# Tuning a minibinder against a sigma-70 region 4 protein

The target was an RNA polymerase sigma-70 region 4 domain-containing protein from Bacillales.

Target sequence: MNLWIGDYLKLRNDIYYLEFKLTDPELPKKEIVDVRKKLDERLYREGQFKVILKSFDDLENQILIMRYAEGLTLNKVAENLGYTVQYIYNKHAKILETISTFERLHTELKQFEKNFPLQRKK

Starting binder sequence: SSEEDRRAVRQILRFLRFIKRMFRRRMREGRLKAAEGILELLRDFLEREIARLELEPELKEIAMRGAEDLIRYFEEELRRARS

Predicted complex (target, then binder):
Amino acid sequence: MNLWIGDYLKLRNDIYYLEFKLTDPELPKKEIVDVRKKLDERLYREGQFKVILKSFDDLENQILIMRYAEGLTLNKVAENLGYTVQYIYNKHAKILETISTFERLHTELKQFEKNFPLQRKK
Amino acid sequence: SSEEDRRAVRQILRFLRFIKRMFRRRMREGRLKAAEGILELLRDFLEREIARLELEPELKEIAMRGAEDLIRYFEEELRRARS
Repeated sequence: MNLWIGDYLKLRNDIYYLEFKLTDPELPKKEIVDVRKKLDERLYREGQFKVILKSFDDLENQILIMRYAEGLTLNKVAENLGYTVQYIYNKHAKILETISTFERLHTELKQFEKNFPLQRKK
Repeated sequence: SSEEDRRAVRQILRFLRFIKRMFRRRMREGRLKAAEGILELLRDFLEREIARLELEPELKEIAMRGAEDLIRYFEEELRRARS
């Protein structure tokens, strides 16, 4: 099980660190290239997470934040938001289905990229 | 080779069909924001993958037209659902 919200927070922290390294005027040229490459890869992944996050309405996003960033049980999420536990469980299940959809699409895209790398020469 | 190019186009078309199926399922379920997310993924796939892939011109056109037509179809479906 991939805890995608935790992965997003870690990704944001990595981006912060890499951006900070690029502000160092003493950073050797070889390291600048390496840091920039790593930063570009993380920014691309962040863009993919943002597409997933945009797929949820405000309530769904709040459920995700409370459950996975704040560590609350779904029972506590329901209590805090003023909904029945069953309603929150149903919403959460639909959230997971949506995440699964994007994970399947991402898996297929990675397989395509593996089979046909960008900038393939003719 | 022409064989590699044809294989790439077949994989692109297979992926487009998969994207279409996932989009239609979300639309049937009334999950319009999720369907919009799938459209965004399709636009990104066209721009970052298909458009950058070096293929024989006829094969490139097939792949590009396939993705562009599907984007137009998704946009129309979402427009109708919001009206």

Every structure and change in binding described here was predicted by a computational model, and none was measured.

## 1. K33→T

The edit K33→T, in binder helix 2, was predicted to be harmful, leaving the starting design as the incumbent. The lysine had rested against target S55. Threonine is shorter and less suited to a helix, and either property could have mattered, but the model could not place the mutant reliably.

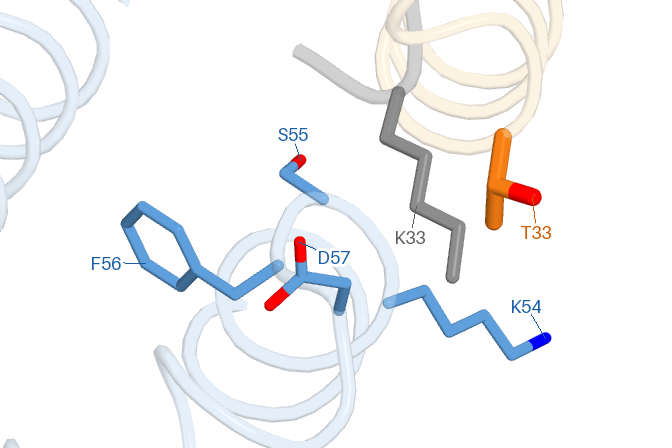
Binder K33→T near target K54, S55, F56 and D57, with the old side chain gray, the new one orange and target residues blue. Here and below, any dashes link polar atoms that lie close in one sampled model; the description keeps to bonds found in a majority of the models.

## 2. F15→I

With F15→I in binder helix 1, computed binding went up, and this mutant became the incumbent. Phenylalanine had lain against target E108 and L109, whereas isoleucine met target F112. Elsewhere, binder Q11 gained a hydrogen bond to target N115, binder R25 a salt bridge with target E97, and binder L41 a contact with target V51, while binder I38 lost target L105. The smaller hydrophobic side chain may have let the helices settle more favorably.

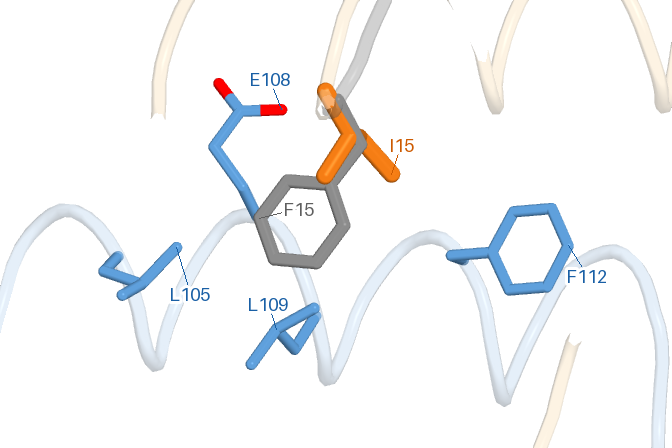
Binder F15→I beside target L105, E108, L109 and F112.

## 3. R31→E and A34→I

Combining R31→E in the binder loop with A34→I in helix 2 made the design far less likely to bind, by the model. Binder R31 had hydrogen-bonded to target T98, and binder A34 had grazed target S55, T98 and F102. No dependable arrangement emerged for the mutant. Glutamate might have been repelled by target E97, or isoleucine might have crowded the space around alanine, but the two effects could not be separated.

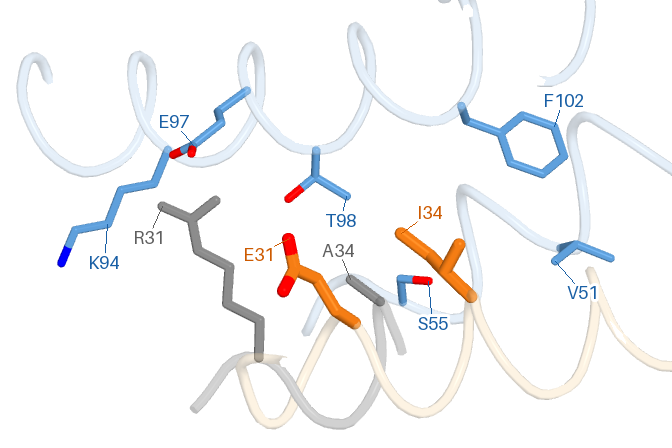
Binder R31→E and A34→I among target V51, S55, K94, E97, T98 and F102.

## 4. E4→P and R31→D

The pair E4→P, early in binder helix 1, and R31→D, in the loop, was predicted to be very damaging. Binder E4 had only brushed target F116, and the mutant's contacts were too uncertain to read. Like glutamate, aspartate reversed the charge at position 31 and removed the arginine's hydrogen bond to target T98. This suggested that an acid suited the loop poorly, although proline could also have disturbed the helix.

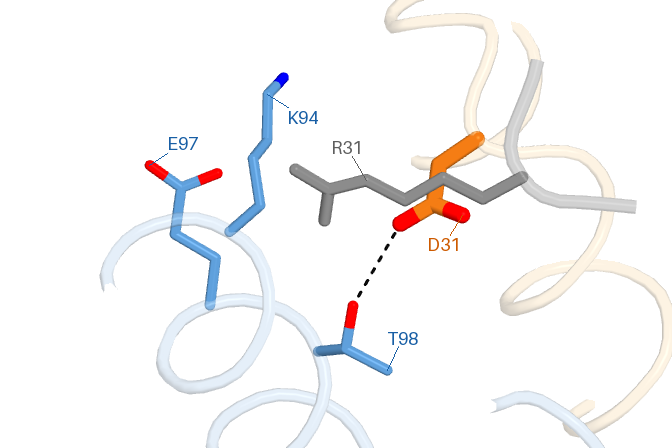
Binder R31→D with target K94, E97 and T98.

## 5. I12→Y

Computed binding fell sharply with I12→Y in binder helix 1. The isoleucine had made a nonpolar contact with the ring of target F112, and with tyrosine the model found no convincing way to seat the binder. A plausible reading was that this site had too little room for a long aromatic side chain, or no partner for its hydroxyl.

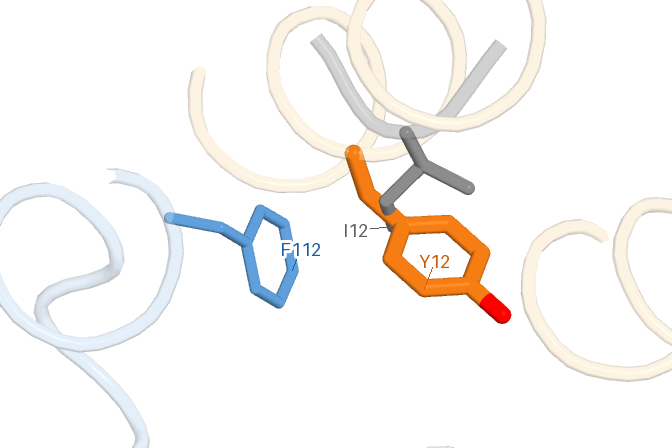
Binder I12→Y next to target F112.

## 6. I38→Q and E54→K

A mutant carrying I38→Q in binder helix 2 and E54→K in the following loop was much less likely to bind, by the model. Binder I38 had leaned on target F102, while binder E54 had lightly touched target K121 and K122. The new placement was unreliable. Glutamine put a polar amide at a hydrophobic contact and lysine put positive charge near other lysines, so either edit could have been responsible.

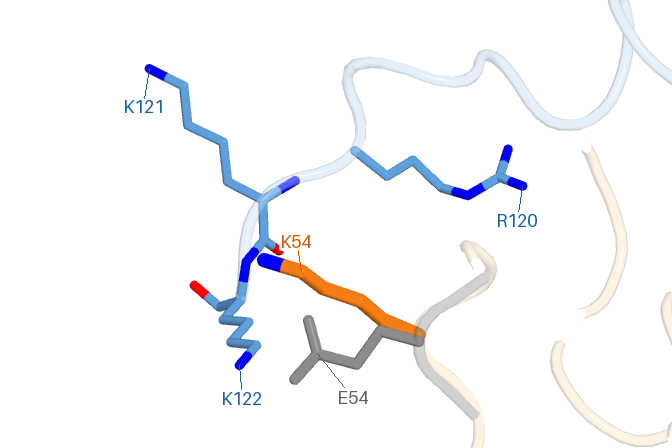
Binder E54→K near target R120, K121 and K122, with the mutant laid onto the earlier design's pose.

## 7. R48→G

The edit R48→G in binder helix 2 was predicted to be damaging. Arginine had made only glancing contact with target Y44 and L118, and glycine remained marginally in touch with target Y44 and R120. Binder K33 lost target S55, but binder I15 and M22 gained contacts, so the interface did not clearly explain the result. Glycine's flexibility may have destabilized the helix.

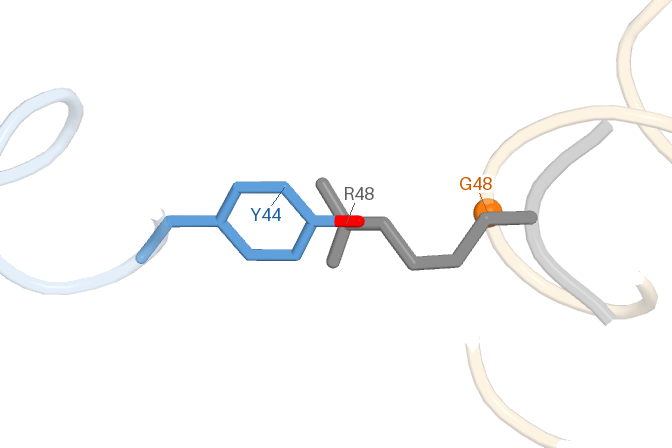
Binder R48→G beside target Y44.

## 8. I15→M

Computed binding went down with I15→M in binder helix 1, so isoleucine stayed. Methionine kept the contact with target F112 and also reached target E108 and L109, while binder Q11 lost its hydrogen bond to target N115. Touching more residues had brought no benefit. Since isoleucine outperformed both phenylalanine and methionine, the position seemed to prefer a compact, branched shape.

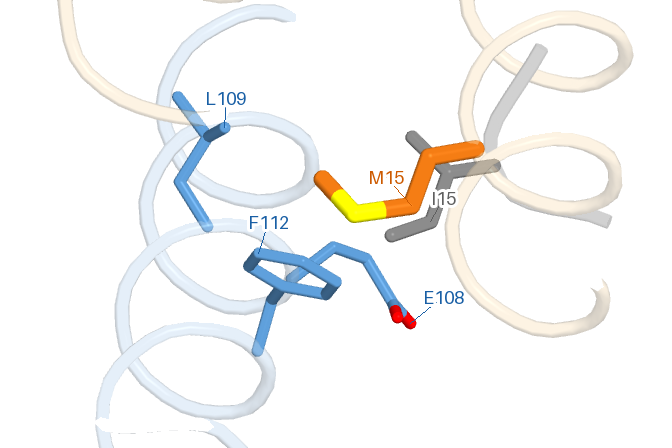
Binder I15→M with target E108, L109 and F112.

## 9. R26→N

In binder helix 1, R26→N was predicted to be tolerated, and the incumbent was retained. Arginine had formed a salt bridge with target E97 and a hydrogen bond to target T101, whereas asparagine merely skimmed target T98. Other contacts rearranged, including a new salt bridge between binder E29 and target K94. Either such gains compensated, or the arginine's polar interactions had been worth little.

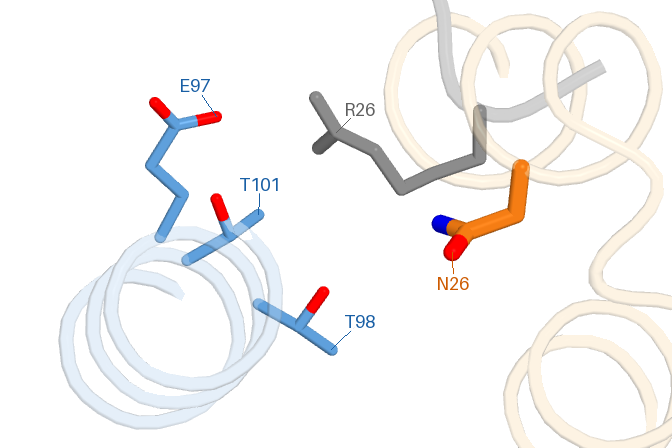
Binder R26→N facing target E97, T98 and T101.

## 10. M22→I

The edit M22→I in binder helix 1 left computed binding about level and was not kept. Methionine had contacted target T101 and L105, and isoleucine added target F102 as the binder shifted position. Binder I15 picked up target E108 and L109, but binder L41 lost target F102 and binder K33 lost target S55. The shift appeared to exchange contacts of similar value.

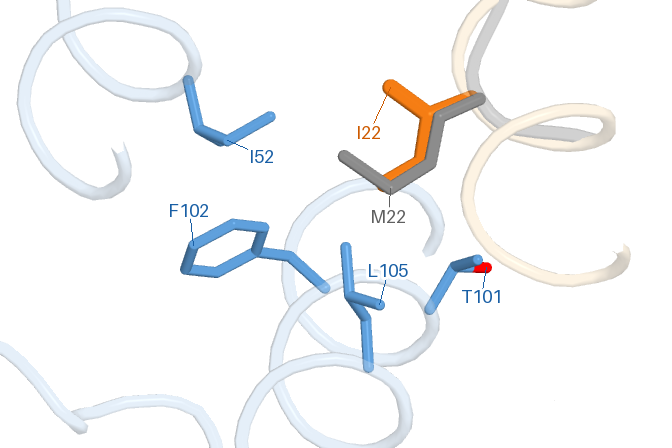
Binder M22→I near target I52, T101, F102 and L105, with the old binder laid onto the new pose.

## 11. A8→S

By the model, A8→S in binder helix 1 made binding far less likely. Alanine's methyl group had sat against target F116, and the serine mutant could not be positioned with any certainty. Serine adds only a hydroxyl, but burying that group without a hydrogen-bond partner is costly, which may explain so large an effect from so small an edit.

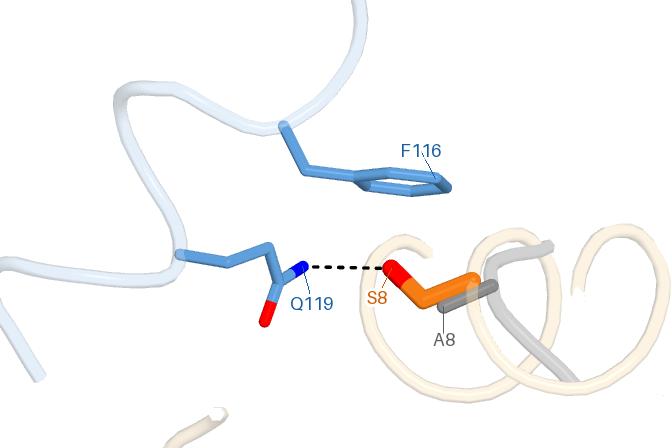
Binder A8→S alongside target F116 and Q119.

## 12. R26→F

In binder helix 1, R26→F was predicted to be advantageous, and it joined I15 in the new incumbent. Phenylalanine gave up the salt bridge with target E97 and the hydrogen bond to target T101, and instead nestled against target T98, T101 and F102. Binder E40 also gained a salt bridge with target K54, and binder I15 reached target E108.

Threonine methyl groups and a phenyl ring offer a largely nonpolar surface. Because asparagine had made little difference here, the gain probably came from covering that surface rather than simply removing arginine.

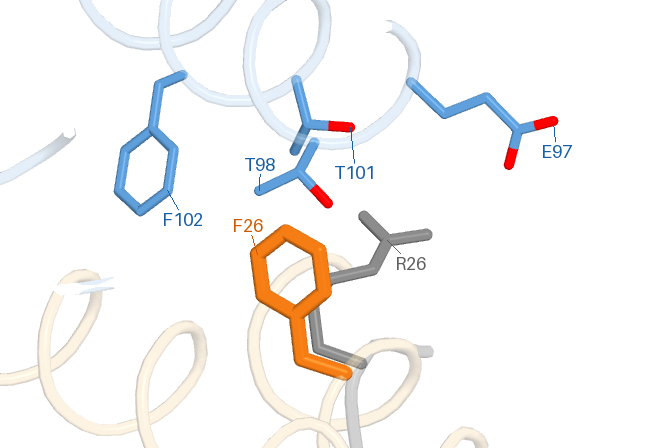
Binder R26→F facing target E97, T98, T101 and F102.

## 13. I38→L

The edit I38→L in binder helix 2 was predicted to be harmless, though it did not displace the incumbent. Leucine met target F102 as isoleucine had, suggesting that the exact branching mattered little. This was compatible with a need for hydrophobicity, but the earlier glutamine had come with another edit and could not establish it.

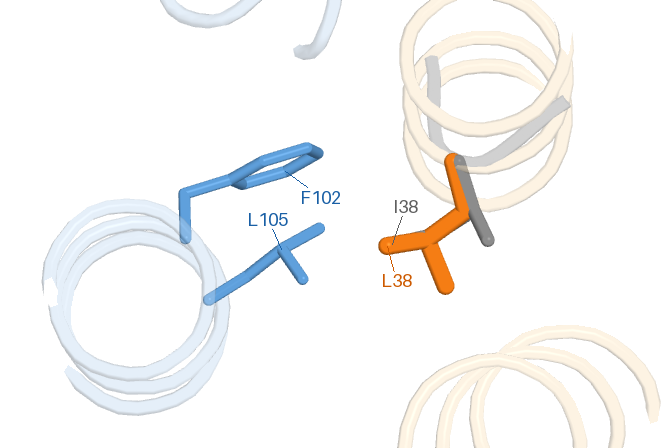
Binder I38→L beside target F102 and L105.

## 14. R25→K and R31→N

Computed binding hardly moved when R25→K in binder helix 1 was paired with R31→N in the loop, and neither was carried forward. Binder R25 had been close to the like-charged target R104, whereas lysine formed a salt bridge with target E97. Binder R31 had made a salt bridge with target E60 and hydrogen bonds to target T98 and the backbone of target K94. Asparagine only brushed target S55 and T98.

Arginine at 31 was therefore dispensable in this setting, although the lysine may have offset its loss.

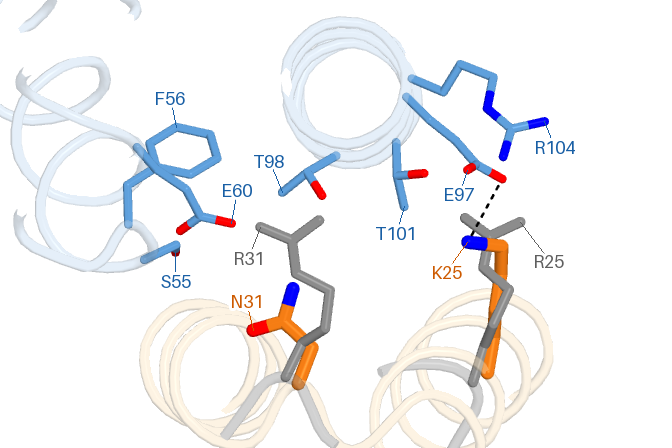
Binder R25→K and R31→N among target S55, E60, E97, T98 and R104.

## 15. F18→Y

With F18→Y in helix 1, the binder was about as likely to bind, by the model, and the incumbent stood. Both rings lay along target R104, L105 and E108, although binder I15 lost its contact with target E108. The added hydroxyl presumably found room here, in contrast to the one introduced at binder position 8.

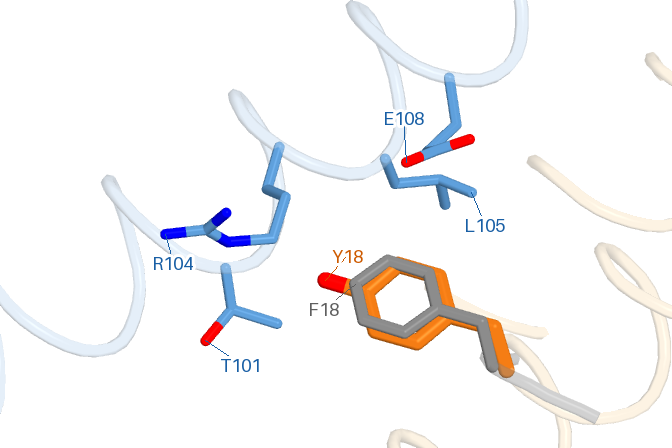
Binder F18→Y with target T101, R104, L105 and E108.

## 16. E29→K

The charge reversal E29→K in binder helix 1 was predicted to be neutral and was not adopted. Glutamate had sat near the similarly negative target E97, and lysine turned that pairing into a salt bridge. The contacts alone would have suggested a gain. Water may have screened these charges enough that neither pairing counted for much.

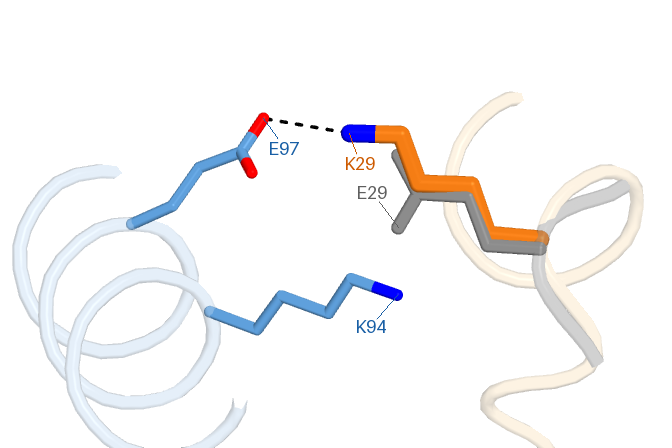
Binder E29→K near target K94 and E97.

## 17. F18→R and M22→A

Together, F18→R and M22→A in binder helix 1 were predicted to be helpful, and the mutant became the incumbent. Phenylalanine had spanned target R104, L105 and E108, while arginine lay against target E108 and formed a salt bridge with it. Alanine kept only a faint version of methionine's contacts with target T101 and L105.

Farther away, binder L41 traded target V51 and F102 for L109, binder E54 gained a backbone hydrogen bond with target R120, and binder Q11 lost its bond to target N115. The new charge pair, the reduced bulk or both could have helped, since neither edit was tried alone.

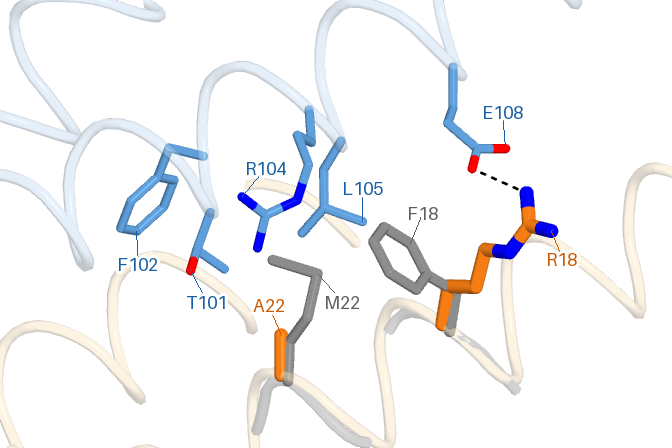
Binder F18→R and M22→A opposite target T101, F102, R104, L105 and E108.

## 18. F45→K

Computed binding dropped with F45→K in binder helix 2, and the incumbent remained. Phenylalanine had pressed against target L109 and F112, of which lysine retained only L109. Some contacts formed elsewhere, but binder E40, R48 and L53 lost target V51, Y44 and F116, respectively. Lysine's slender, charged side chain was probably a poor substitute for a broad ring on this hydrophobic patch.

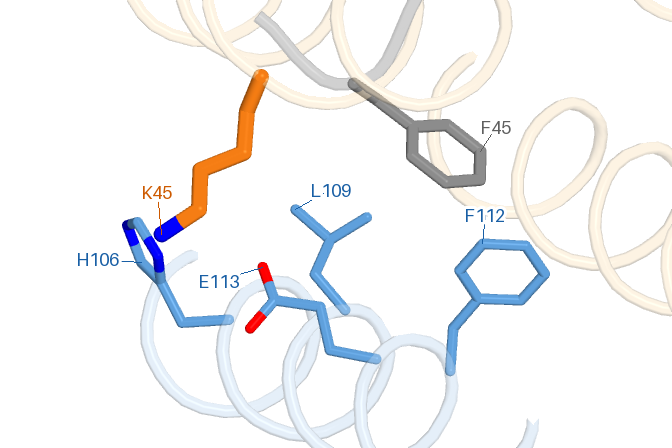
Binder F45→K beside target H106, L109, F112 and E113.

## The final design and what the predictions favored

The best design was mutant 17, which carried F15→I, F18→R, M22→A and R26→F. By the model, it was far more likely to bind than the start, and its interface was predicted with confidence.

Final binder sequence: SSEEDRRAVRQILRILRRIKRAFRRFMREGRLKAAEGILELLRDFLEREIARLELEPELKEIAMRGAEDLIRYFEEELRRARS

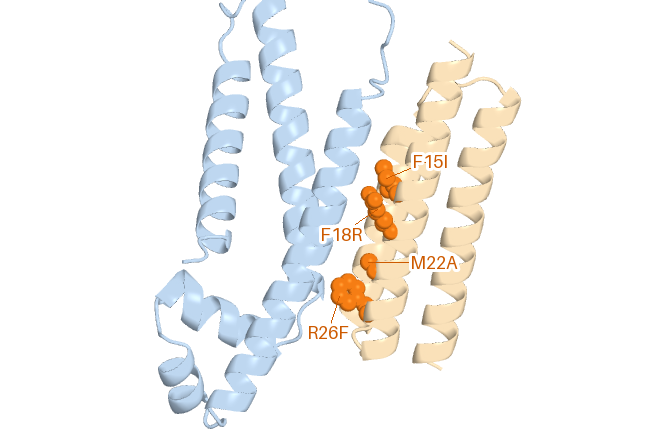
The whole final complex, with the target pale blue, the binder pale orange and side chains that differ from the start as orange spheres.

The predictions favored closely fitted nonpolar side chains over target L109, F112 and F116. On the binder, that meant a small alanine at 8, isoleucines at 12 and 15, and phenylalanine at 45, with L41 and L53 adding contacts. Around target T98, T101 and F102, they favored phenylalanine at binder position 26 and accepted isoleucine or leucine at 38. Between these patches, they favored binder R18 opposite target E108, in combination with alanine at 22.

Charged contacts flanked this surface, with binder R31 pairing with target E60 and binder E40 with target K54. Drawing a new salt bridge did not ensure better computed binding, however, and binder position 29 accepted either charge. Binder K33 and R48 were preferred to threonine and glycine, which suit helices less well.

The predictions argued against a polar group at binder position 8, tyrosine at 12, longer or bulkier side chains at 15 and lysine at 45. Acids at 31, glutamine at 38 and lysine at 54 also looked worth avoiding, though each was seen only alongside another edit.